# Mutating a minibinder against bacterial MsrA

The target is bacterial peptide methionine sulfoxide reductase, MsrA, an enzyme that repairs oxidized methionine in proteins. The site addressed here is a largely helical surface where aromatic side chains lie among charged and polar ones. All structures and binding effects in this post were computed, and none was measured.

Target sequence: MEKATFAGGCFWCMVTPFEEQPGIEGIVSGYTGGHVDNPTYEQVKTGTSGHYEVVEITFDPAQFTYERLLELYWIQTDPTDDGGQFQDRGQQYAPAIFYHTEEQRVKAEQSRDALAASGKFKQPIVTKILPADVFYPAEDYHQDYHKKNPAHYKADRKQSGRDEFIDQTWTS

Starting minibinder, 82 residues: ESFEARLRRNLRKLNGPRQGERIARFIAENPEILRVFASQEGRPDFIRSPAFREAFETVALRLNLYGEAARDLLDALRRAMQ

Structure prediction before any mutation:
Amino acid sequence: MEKATFAGGCFWCMVTPFEEQPGIEGIVSGYTGGHVDNPTYEQVKTGTSGHYEVVEITFDPAQFTYERLLELYWIQTDPTDDGGQFQDRGQQYAPAIFYHTEEQRVKAEQSRDALAASGKFKQPIVTKILPADVFYPAEDYHQDYHKKNPAHYKADRKQSGRDEFIDQTWTS
Amino acid sequence: ESFEARLRRNLRKLNGPRQGERIARFIAENPEILRVFASQEGRPDFIRSPAFREAFETVALRLNLYGEAARDLLDALRRAMQ
Repeated sequence: MEKATFAGGCFWCMVTPFEEQPGIEGIVSGYTGGHVDNPTYEQVKTGTSGHYEVVEITFDPAQFTYERLLELYWIQTDPTDDGGQFQDRGQQYAPAIFYHTEEQRVKAEQSRDALAASGKFKQPIVTKILPADVFYPAEDYHQDYHKKNPAHYKADRKQSGRDEFIDQTWTS
Repeated sequence: ESFEARLRRNLRKLNGPRQGERIARFIAENPEILRVFASQEGRPDFIRSPAFREAFETVALRLNLYGEAARDLLDALRRAMQ
């Protein structure tokens, strides 16, 4: 089993792209990359803790490659926006890839370079590639929000503009 | 301090004075919802209650609380239940 860590805005929304893929063994919403130990939601929401909202994915690389995780990740985020993602503004919602190995770092950098070279985006790619740090699971009421509150999750995701962005960017 | 008073105070702090008061008023006008939230006091596993989930979704959807506003409501409820 290997771990992958992605920041792409609201961690309620960042679970669903990955969870049904074969070889995905678990996904935990949480916080990483900041300087506050054992952060609470309240501390992170200030935008001053240095922590990002992230998902930590446990996956079997024999069934689902890290490169494939990167492909899914790039679809889900606006990689030209480091002020937040969609309806959620602040550093805690900025895009980032946290690599767990040197091999992950190289693959992440290659995928970012390929995206920049593709010409798909008119602004620079600003997604940070950072070494993995201590991961802090978010409070239980944040885990699997889409399963616990599906009607609200659907409305919230629609209101965010994320799916409209994905459609305009990747299917047009 | 009553559960309702704690919730109103937390809502005003986290969701802001205007939005917090709007939410508090809606909950006060719907005593079945207030009763469900109050019933979870002292229960760290409140999110596992289907009744809690339904009440929370009703408030969030009826008042169009999305993004940070919905997360703030959830945290205001958690604080009031502690």

In the starting model, binder helix 4 lay along the target's Tyr145, Lys148, Asn149 and His152, and the following loop reached target Asp156 and Gln159. Binder helix 5 covered an aromatic patch formed by the target's Trp12, Tyr41, Tyr93, Tyr141 and His142. Each variant was made from, and compared with, the best design so far, called the parent.

## Leu61 to Arg

Changing binder Leu61 to Arg sent computed binding sharply down. In the parent, this helix 4 leucine rested against target His152. The variant could not be placed reliably on the target, so its contacts are unknown, but a long, charged side chain is probably a poor substitute for leucine's nonpolar surface beside that ring.

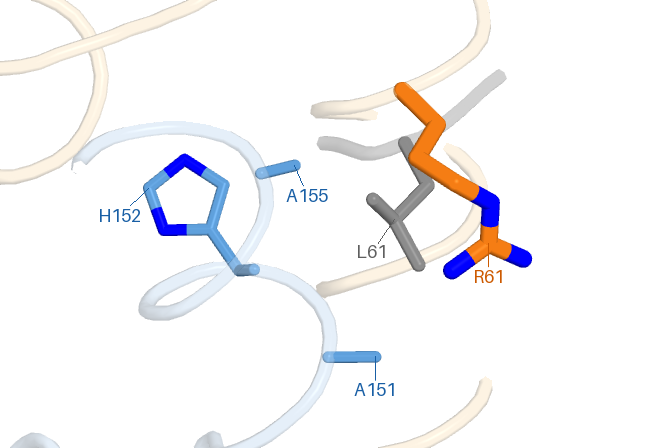
Leu61 to Arg near target Ala151, His152 and Ala155, with the old side chain gray, the new one orange and target residues blue. In every panel, a dashed line is a polar contact in that particular model; only those that persist from model to model count as bonds in the text.

## Ala60 to Leu and Leu65 to Arg

The variant combining Ala60 to Leu with Leu65 to Arg was predicted to bind far more weakly. Both original residues met target His152, Ala60 by packing from helix 4 and Leu65 through a backbone hydrogen bond from the adjoining loop. No dependable complex emerged. Crowding around the histidine is plausible, though neither mutation can be blamed individually.

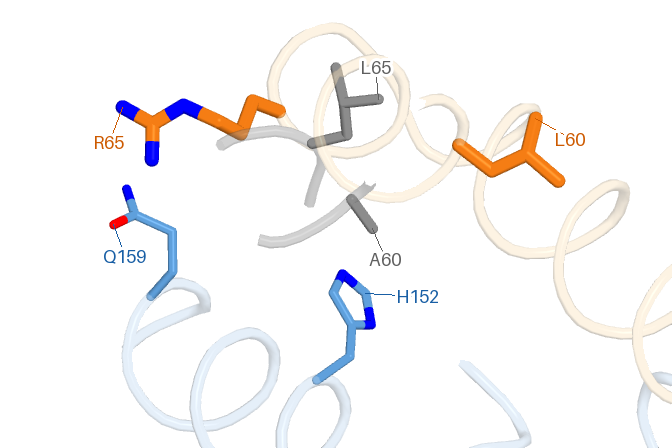
Ala60 to Leu and Leu65 to Arg, overlaid on the parent's pose, with target His152 and Gln159.

## Glu68 to Leu and Arg71 to His

Together, Glu68 to Leu and Arg71 to His had a negative predicted effect. On binder helix 5, Glu68 had touched target Lys45, while Arg71 reached into the aromatic patch, hydrogen bonding to target Tyr93 and forming a salt bridge with Asp88. The variant's placement was uncertain. Histidine may lack the necessary reach, but its effect cannot be separated from the leucine's.

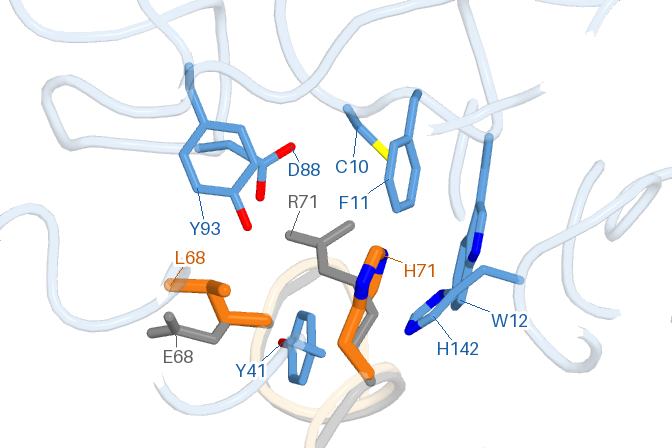
Glu68 to Leu and Arg71 to His, with target residues including Trp12, Tyr41, Asp88 and Tyr93.

## Glu57 to Arg

With Glu57 changed to Arg, the binder underperformed badly in silico. This helix 4 glutamate had packed against target Asn149 and His152 and hydrogen bonded to the backbone of Ala151 and His152. A carboxylate readily accepts hydrogen bonds from backbone NH groups, whereas arginine's side chain is a donor. That mismatch may explain why no convincing bound arrangement was found.

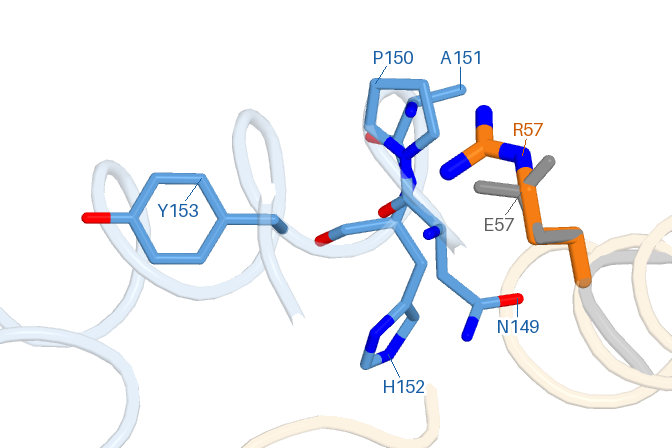
Glu57 to Arg, superimposed on the parent's pose beside target Asn149 through Tyr153.

## Asp75 to Arg

The predicted effect of Asp75 to Arg was strongly negative. From helix 5, the aspartate had contacted target Tyr41 and hydrogen bonded to Tyr141. The variant gave no trustworthy pose, leaving only an inference: arginine's bulk, its positive charge or both may be hard to accommodate between these tyrosines.

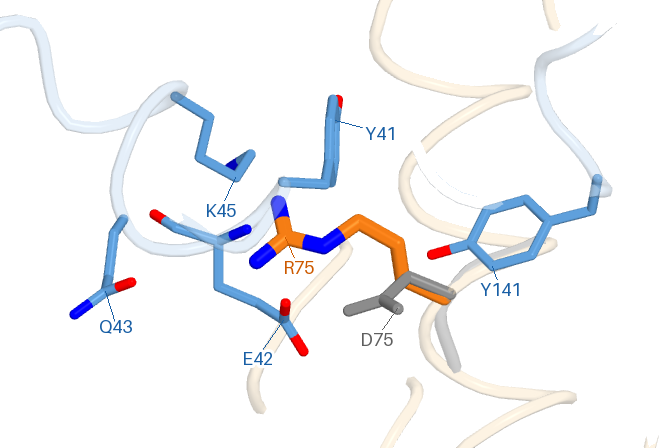
Asp75 to Arg, laid onto the parent's pose near target Tyr41, Glu42, Lys45 and Tyr141.

## Glu57 to His

Computed binding fell steeply when Glu57 became His. The model did not settle on an interface. Histidine can accept a hydrogen bond, but its rigid, mostly neutral ring probably cannot reproduce the way glutamate engaged the target backbone at Ala151 and His152.

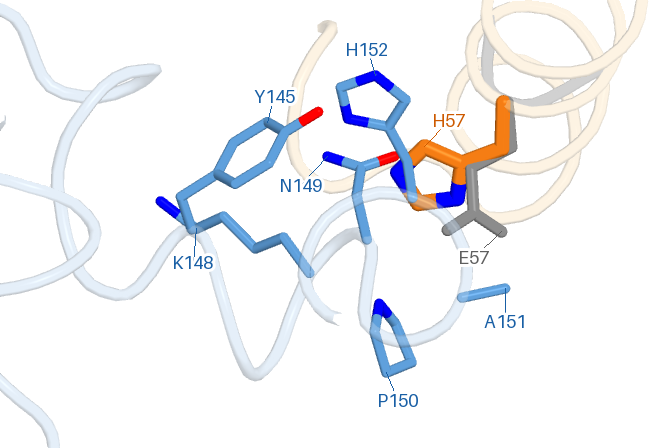
Glu57 to His on the parent's pose, with target Tyr145 and Lys148 through His152.

## Glu57 to Gln

The Glu57 to Gln variant was predicted to bind much more weakly, and its position on the target was unresolved. Glutamine keeps nearly the same size and shape while losing the charge. This suggests that the carboxylate itself matters, which makes chemical sense: target Ala151 and His152 sit near the start of a helix, where exposed NH groups favor a negative partner.

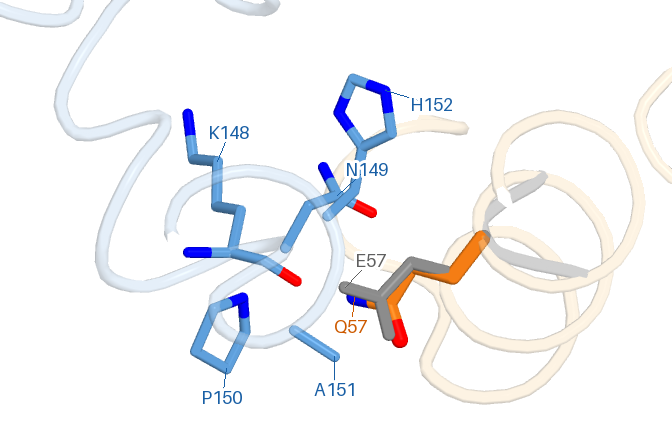
Glu57 to Gln, overlaid on the parent's pose next to target Lys148 through His152.

## Asp75 to Met

Replacing Asp75 with Met left computed binding about the same, and the parent was retained. Methionine still lay against target Tyr41 but gave up the hydrogen bond to Tyr141. Among other shifts, binder Arg71 switched its salt bridge from target Asp88 to target Glu53. The aspartate's hydrogen bond thus appears dispensable, so its loss alone is unlikely to explain the result with arginine here.

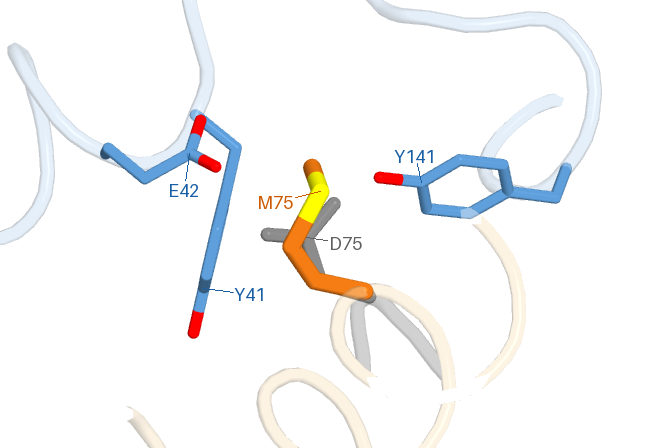
Asp75 to Met beside target Tyr41, Glu42 and Tyr141.

## Glu57 to Ile and Arg79 to Asn

Pairing Glu57 to Ile with Arg79 to Asn produced a large drop in computed binding. Isoleucine's side chain cannot hydrogen bond to the target backbone, and asparagine cannot replace the salt bridge from helix 5 to target Glu42. There was no reliable complex to inspect. The other position 57 variants suggest that losing glutamate could suffice, leaving the role of Arg79 open.

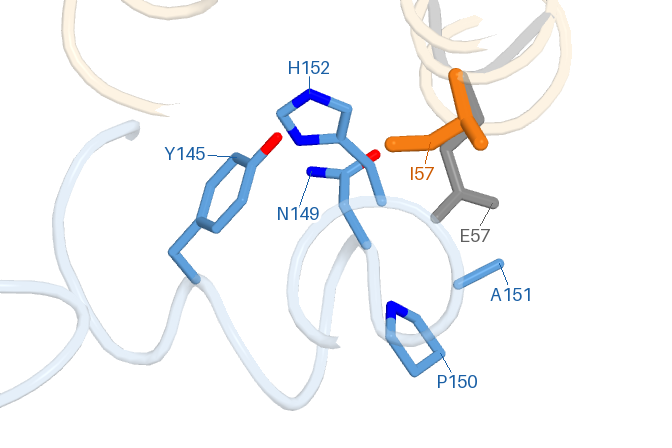
Glu57 to Ile, placed on the parent's pose with target Tyr145 and Asn149 through His152.

## Arg53 to Gln and Tyr66 to Glu

A variant carrying Arg53 to Gln and Tyr66 to Glu underperformed by a wide margin in silico. Binder Arg53, on helix 4, had leaned on target Lys148, and the loop residue Tyr66 had covered target Ala155, Asp156 and Gln159. A glutamate there might be repelled by Asp156, although two mutations and an uncertain pose make that tentative.

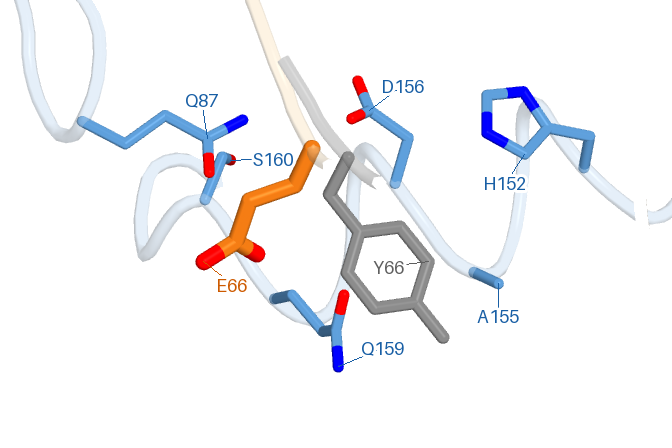
Tyr66 to Glu among target residues including His152, Ala155, Asp156 and Gln159.

## Arg71 to Met

Computed binding went up with Arg71 to Met, and this variant became the parent. Methionine lost arginine's polar links to target Asp88 and Tyr93, but kept contact with Trp12, Tyr41 and His142 and added Phe11. A flexible, nonpolar side chain may suit this aromatic pocket because it fills space without the cost of burying a charge. Elsewhere, binder Arg53 gained a backbone hydrogen bond to target Asn149, while binder Arg78 lost its hydrogen bond to target Tyr141.

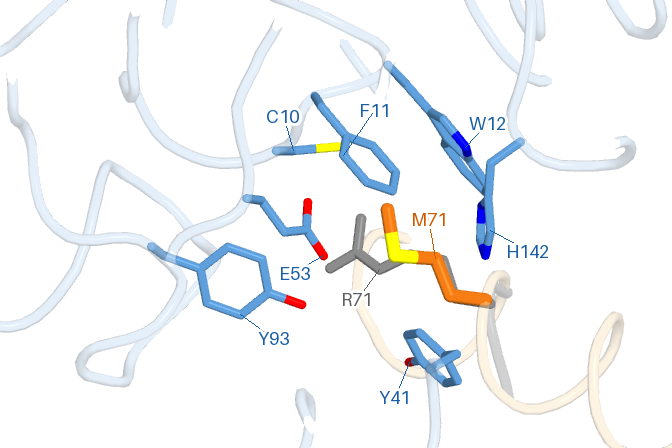
Arg71 to Met, with target residues including Cys10, Phe11, Trp12, Tyr41 and His142.

## Tyr66 to Asn and Met71 to His

Against the new parent, Tyr66 to Asn plus Met71 to His had a strongly negative predicted effect. Tyrosine had spread across target His152, Ala155, Asp156 and Gln159, and methionine had occupied the aromatic pocket. The new contacts could not be established. Both replacements are more polar and may pack less well, but their shares of the loss are unknown.

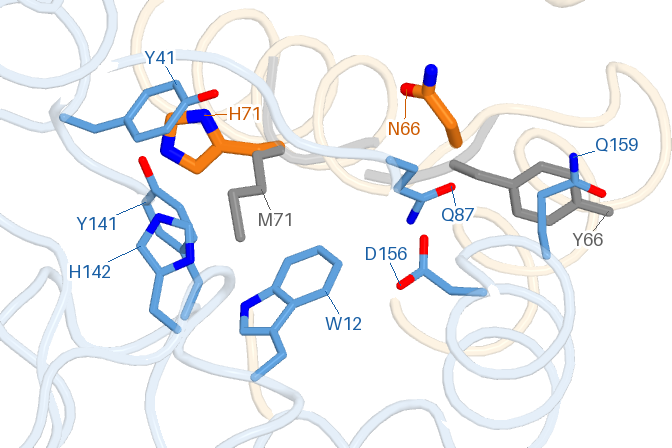
Tyr66 to Asn and Met71 to His on the parent's pose, near target Trp12, Tyr41, His142, Asp156 and Gln159.

## Tyr66 to Asp

On its own, Tyr66 to Asp was predicted to weaken binding greatly, and it yielded no well-defined complex. Aspartate removes the broad ring that covered the target helix and puts a negative charge near target Asp156. Either could be costly. Loss of the ring is also common to the glutamate and asparagine variants, which points toward packing as a factor.

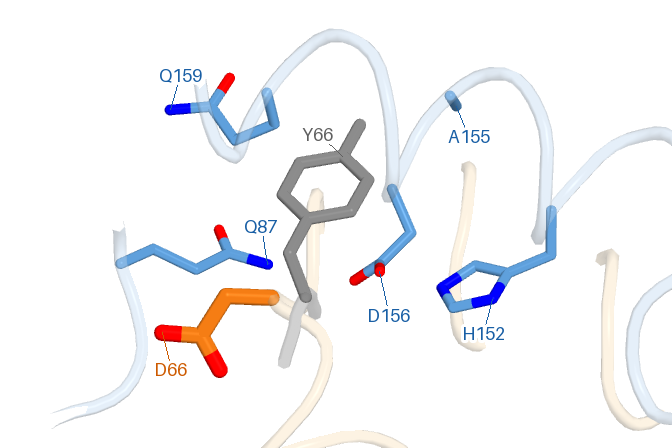
Tyr66 to Asp, superimposed on the parent's pose with target Gln87, His152, Ala155, Asp156 and Gln159.

## Leu74 to Lys

Mutating Leu74 to Lys drove computed binding far down. The leucine, on helix 5, had sat against target Tyr141. No pose was secure enough to show where lysine went, but partly burying its charge against an aromatic surface would probably be unfavorable.

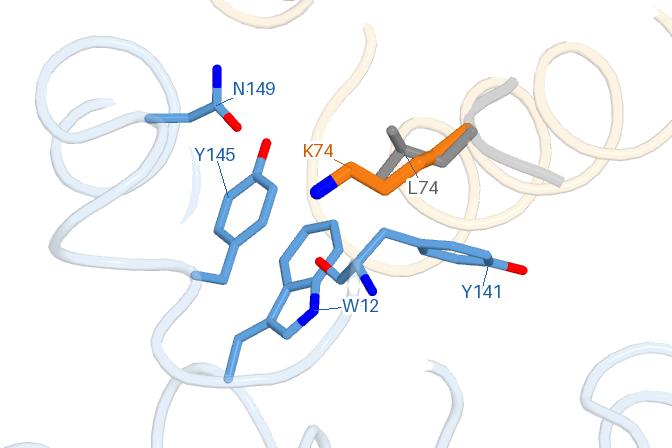
Leu74 to Lys, laid onto the parent's pose among target Trp12, Tyr141, Tyr145 and Asn149.

## Glu57 to Arg in the Met71 parent

Introduced into the parent carrying Met71, Glu57 to Arg again underperformed severely in silico. The mutation removed the carboxylate that bonded to the backbone of target Ala151 and His152, and the binder's placement became unreliable. Methionine in the pocket apparently could not compensate for a change at this end of the interface.

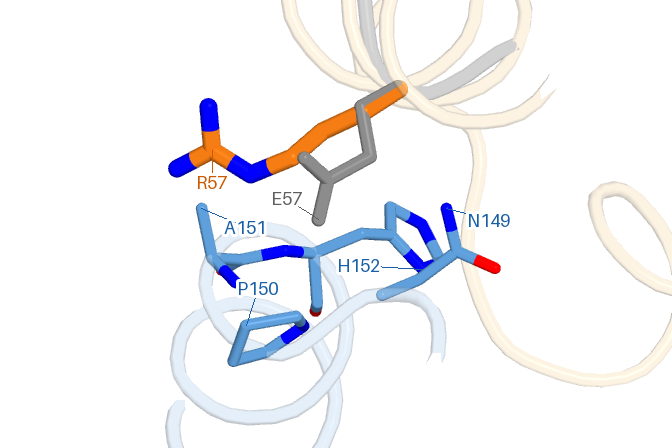
Glu57 to Arg, overlaid on the parent's pose beside target Asn149 through His152.

## Arg53 to Asn and Arg78 to Gly

With Arg53 to Asn and Arg78 to Gly, the binder was predicted to bind far more tightly, and both mutations were carried forward. Asn53 stayed against target Lys148, without the earlier backbone hydrogen bond to Asn149. On helix 5, Gly78 only grazed target Tyr141, where arginine had packed.

These local losses do not explain the gain. However, binder helix 1 joined the interface, with Lys13 meeting target Glu42 and Leu14 meeting target Tyr41 and Lys45, while binder Met71 lost touch with target His142. Removing two long, charged side chains may have let the binder settle differently, but neither mutation was tested alone.

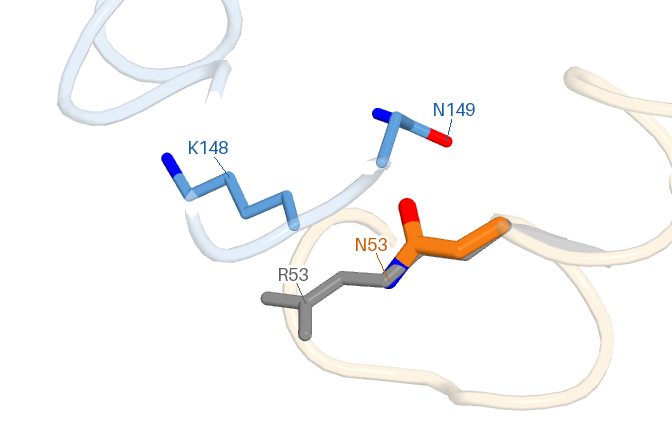
Arg53 to Asn beside target Lys148 and Asn149.

## Ala60 to Arg

Ala60 to Arg had a large negative effect on predicted binding. Arginine still touched target His152, and binder Arg79 gained a salt bridge to target Glu139. However, binder Glu57 lost its hydrogen bond to target Ala151, Phe56 left target Asn149, and Arg48 lost a salt bridge to target Asp140. A bulky residue here may displace helix 4, an idea consistent with the earlier variant containing Leu60.

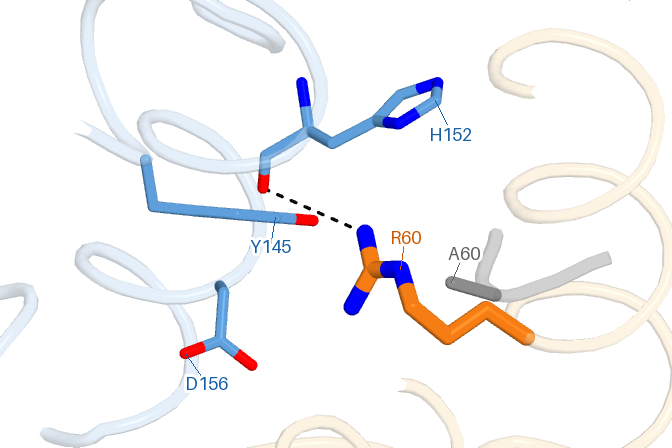
Ala60 to Arg with target Tyr145, His152 and Asp156.

## Ile47 to Met

The Ile47 to Met variant outperformed its parent in silico and was kept. From a binder loop, isoleucine had contacted target Tyr141 and Lys148. Methionine preserved both contacts and also reached Asp140, suggesting that a longer, unbranched side chain follows this surface more closely.

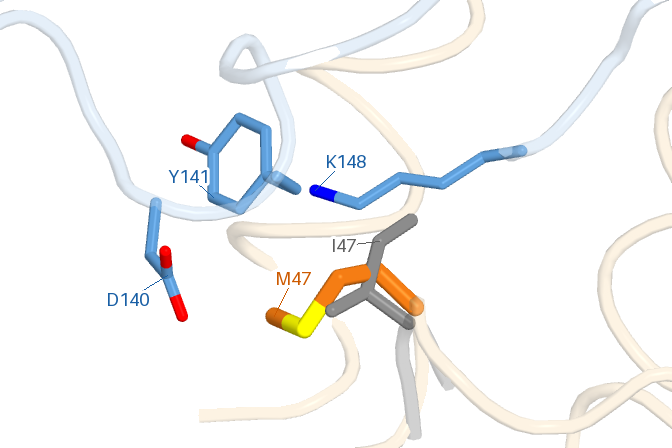
Ile47 to Met beside target Asp140, Tyr141 and Lys148.

## The final design and what the predictions favor

The best design combined Ile47 to Met, Arg53 to Asn, Arg71 to Met and Arg78 to Gly. It was predicted to bind far more tightly than the start, with a confidently modelled interface.

Final sequence: ESFEARLRRNLRKLNGPRQGERIARFIAENPEILRVFASQEGRPDFMRSPAFNEAFETVALRLNLYGEAAMDLLDALGRAMQ

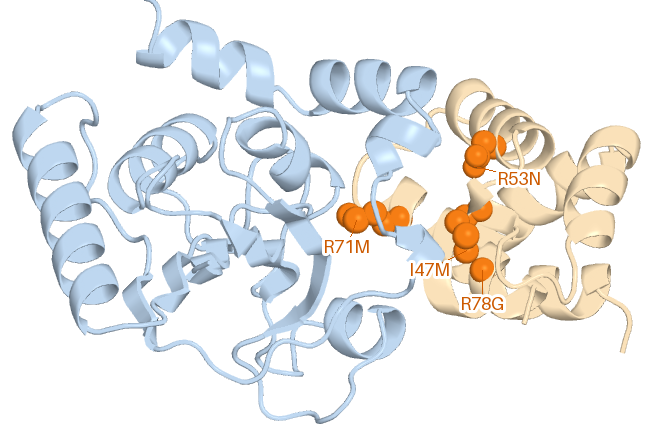
The final complex, with the target pale blue, the binder pale orange and side chains that differ from the start as orange spheres.

Around target His152, the predictions favor a precise fit. Binder position 57 appears to need glutamate to engage the target backbone, since even glutamine fared poorly. Nearby, they favor a small Ala60, a nonpolar Leu61 and an aromatic Tyr66.

Across the target's aromatic patch, they favor nonpolar binder side chains: methionine at 71, leucine at 74 and methionine at 47 on the rim. Position 75 tolerated either aspartate or methionine. Asn53 and Gly78 are supported as a pair, accompanied by new contacts from helix 1.

The changes to avoid, by these predictions, are arginine at binder positions 57, 60, 61 or 75, lysine at 74, and a short acidic residue in place of the ring at 66.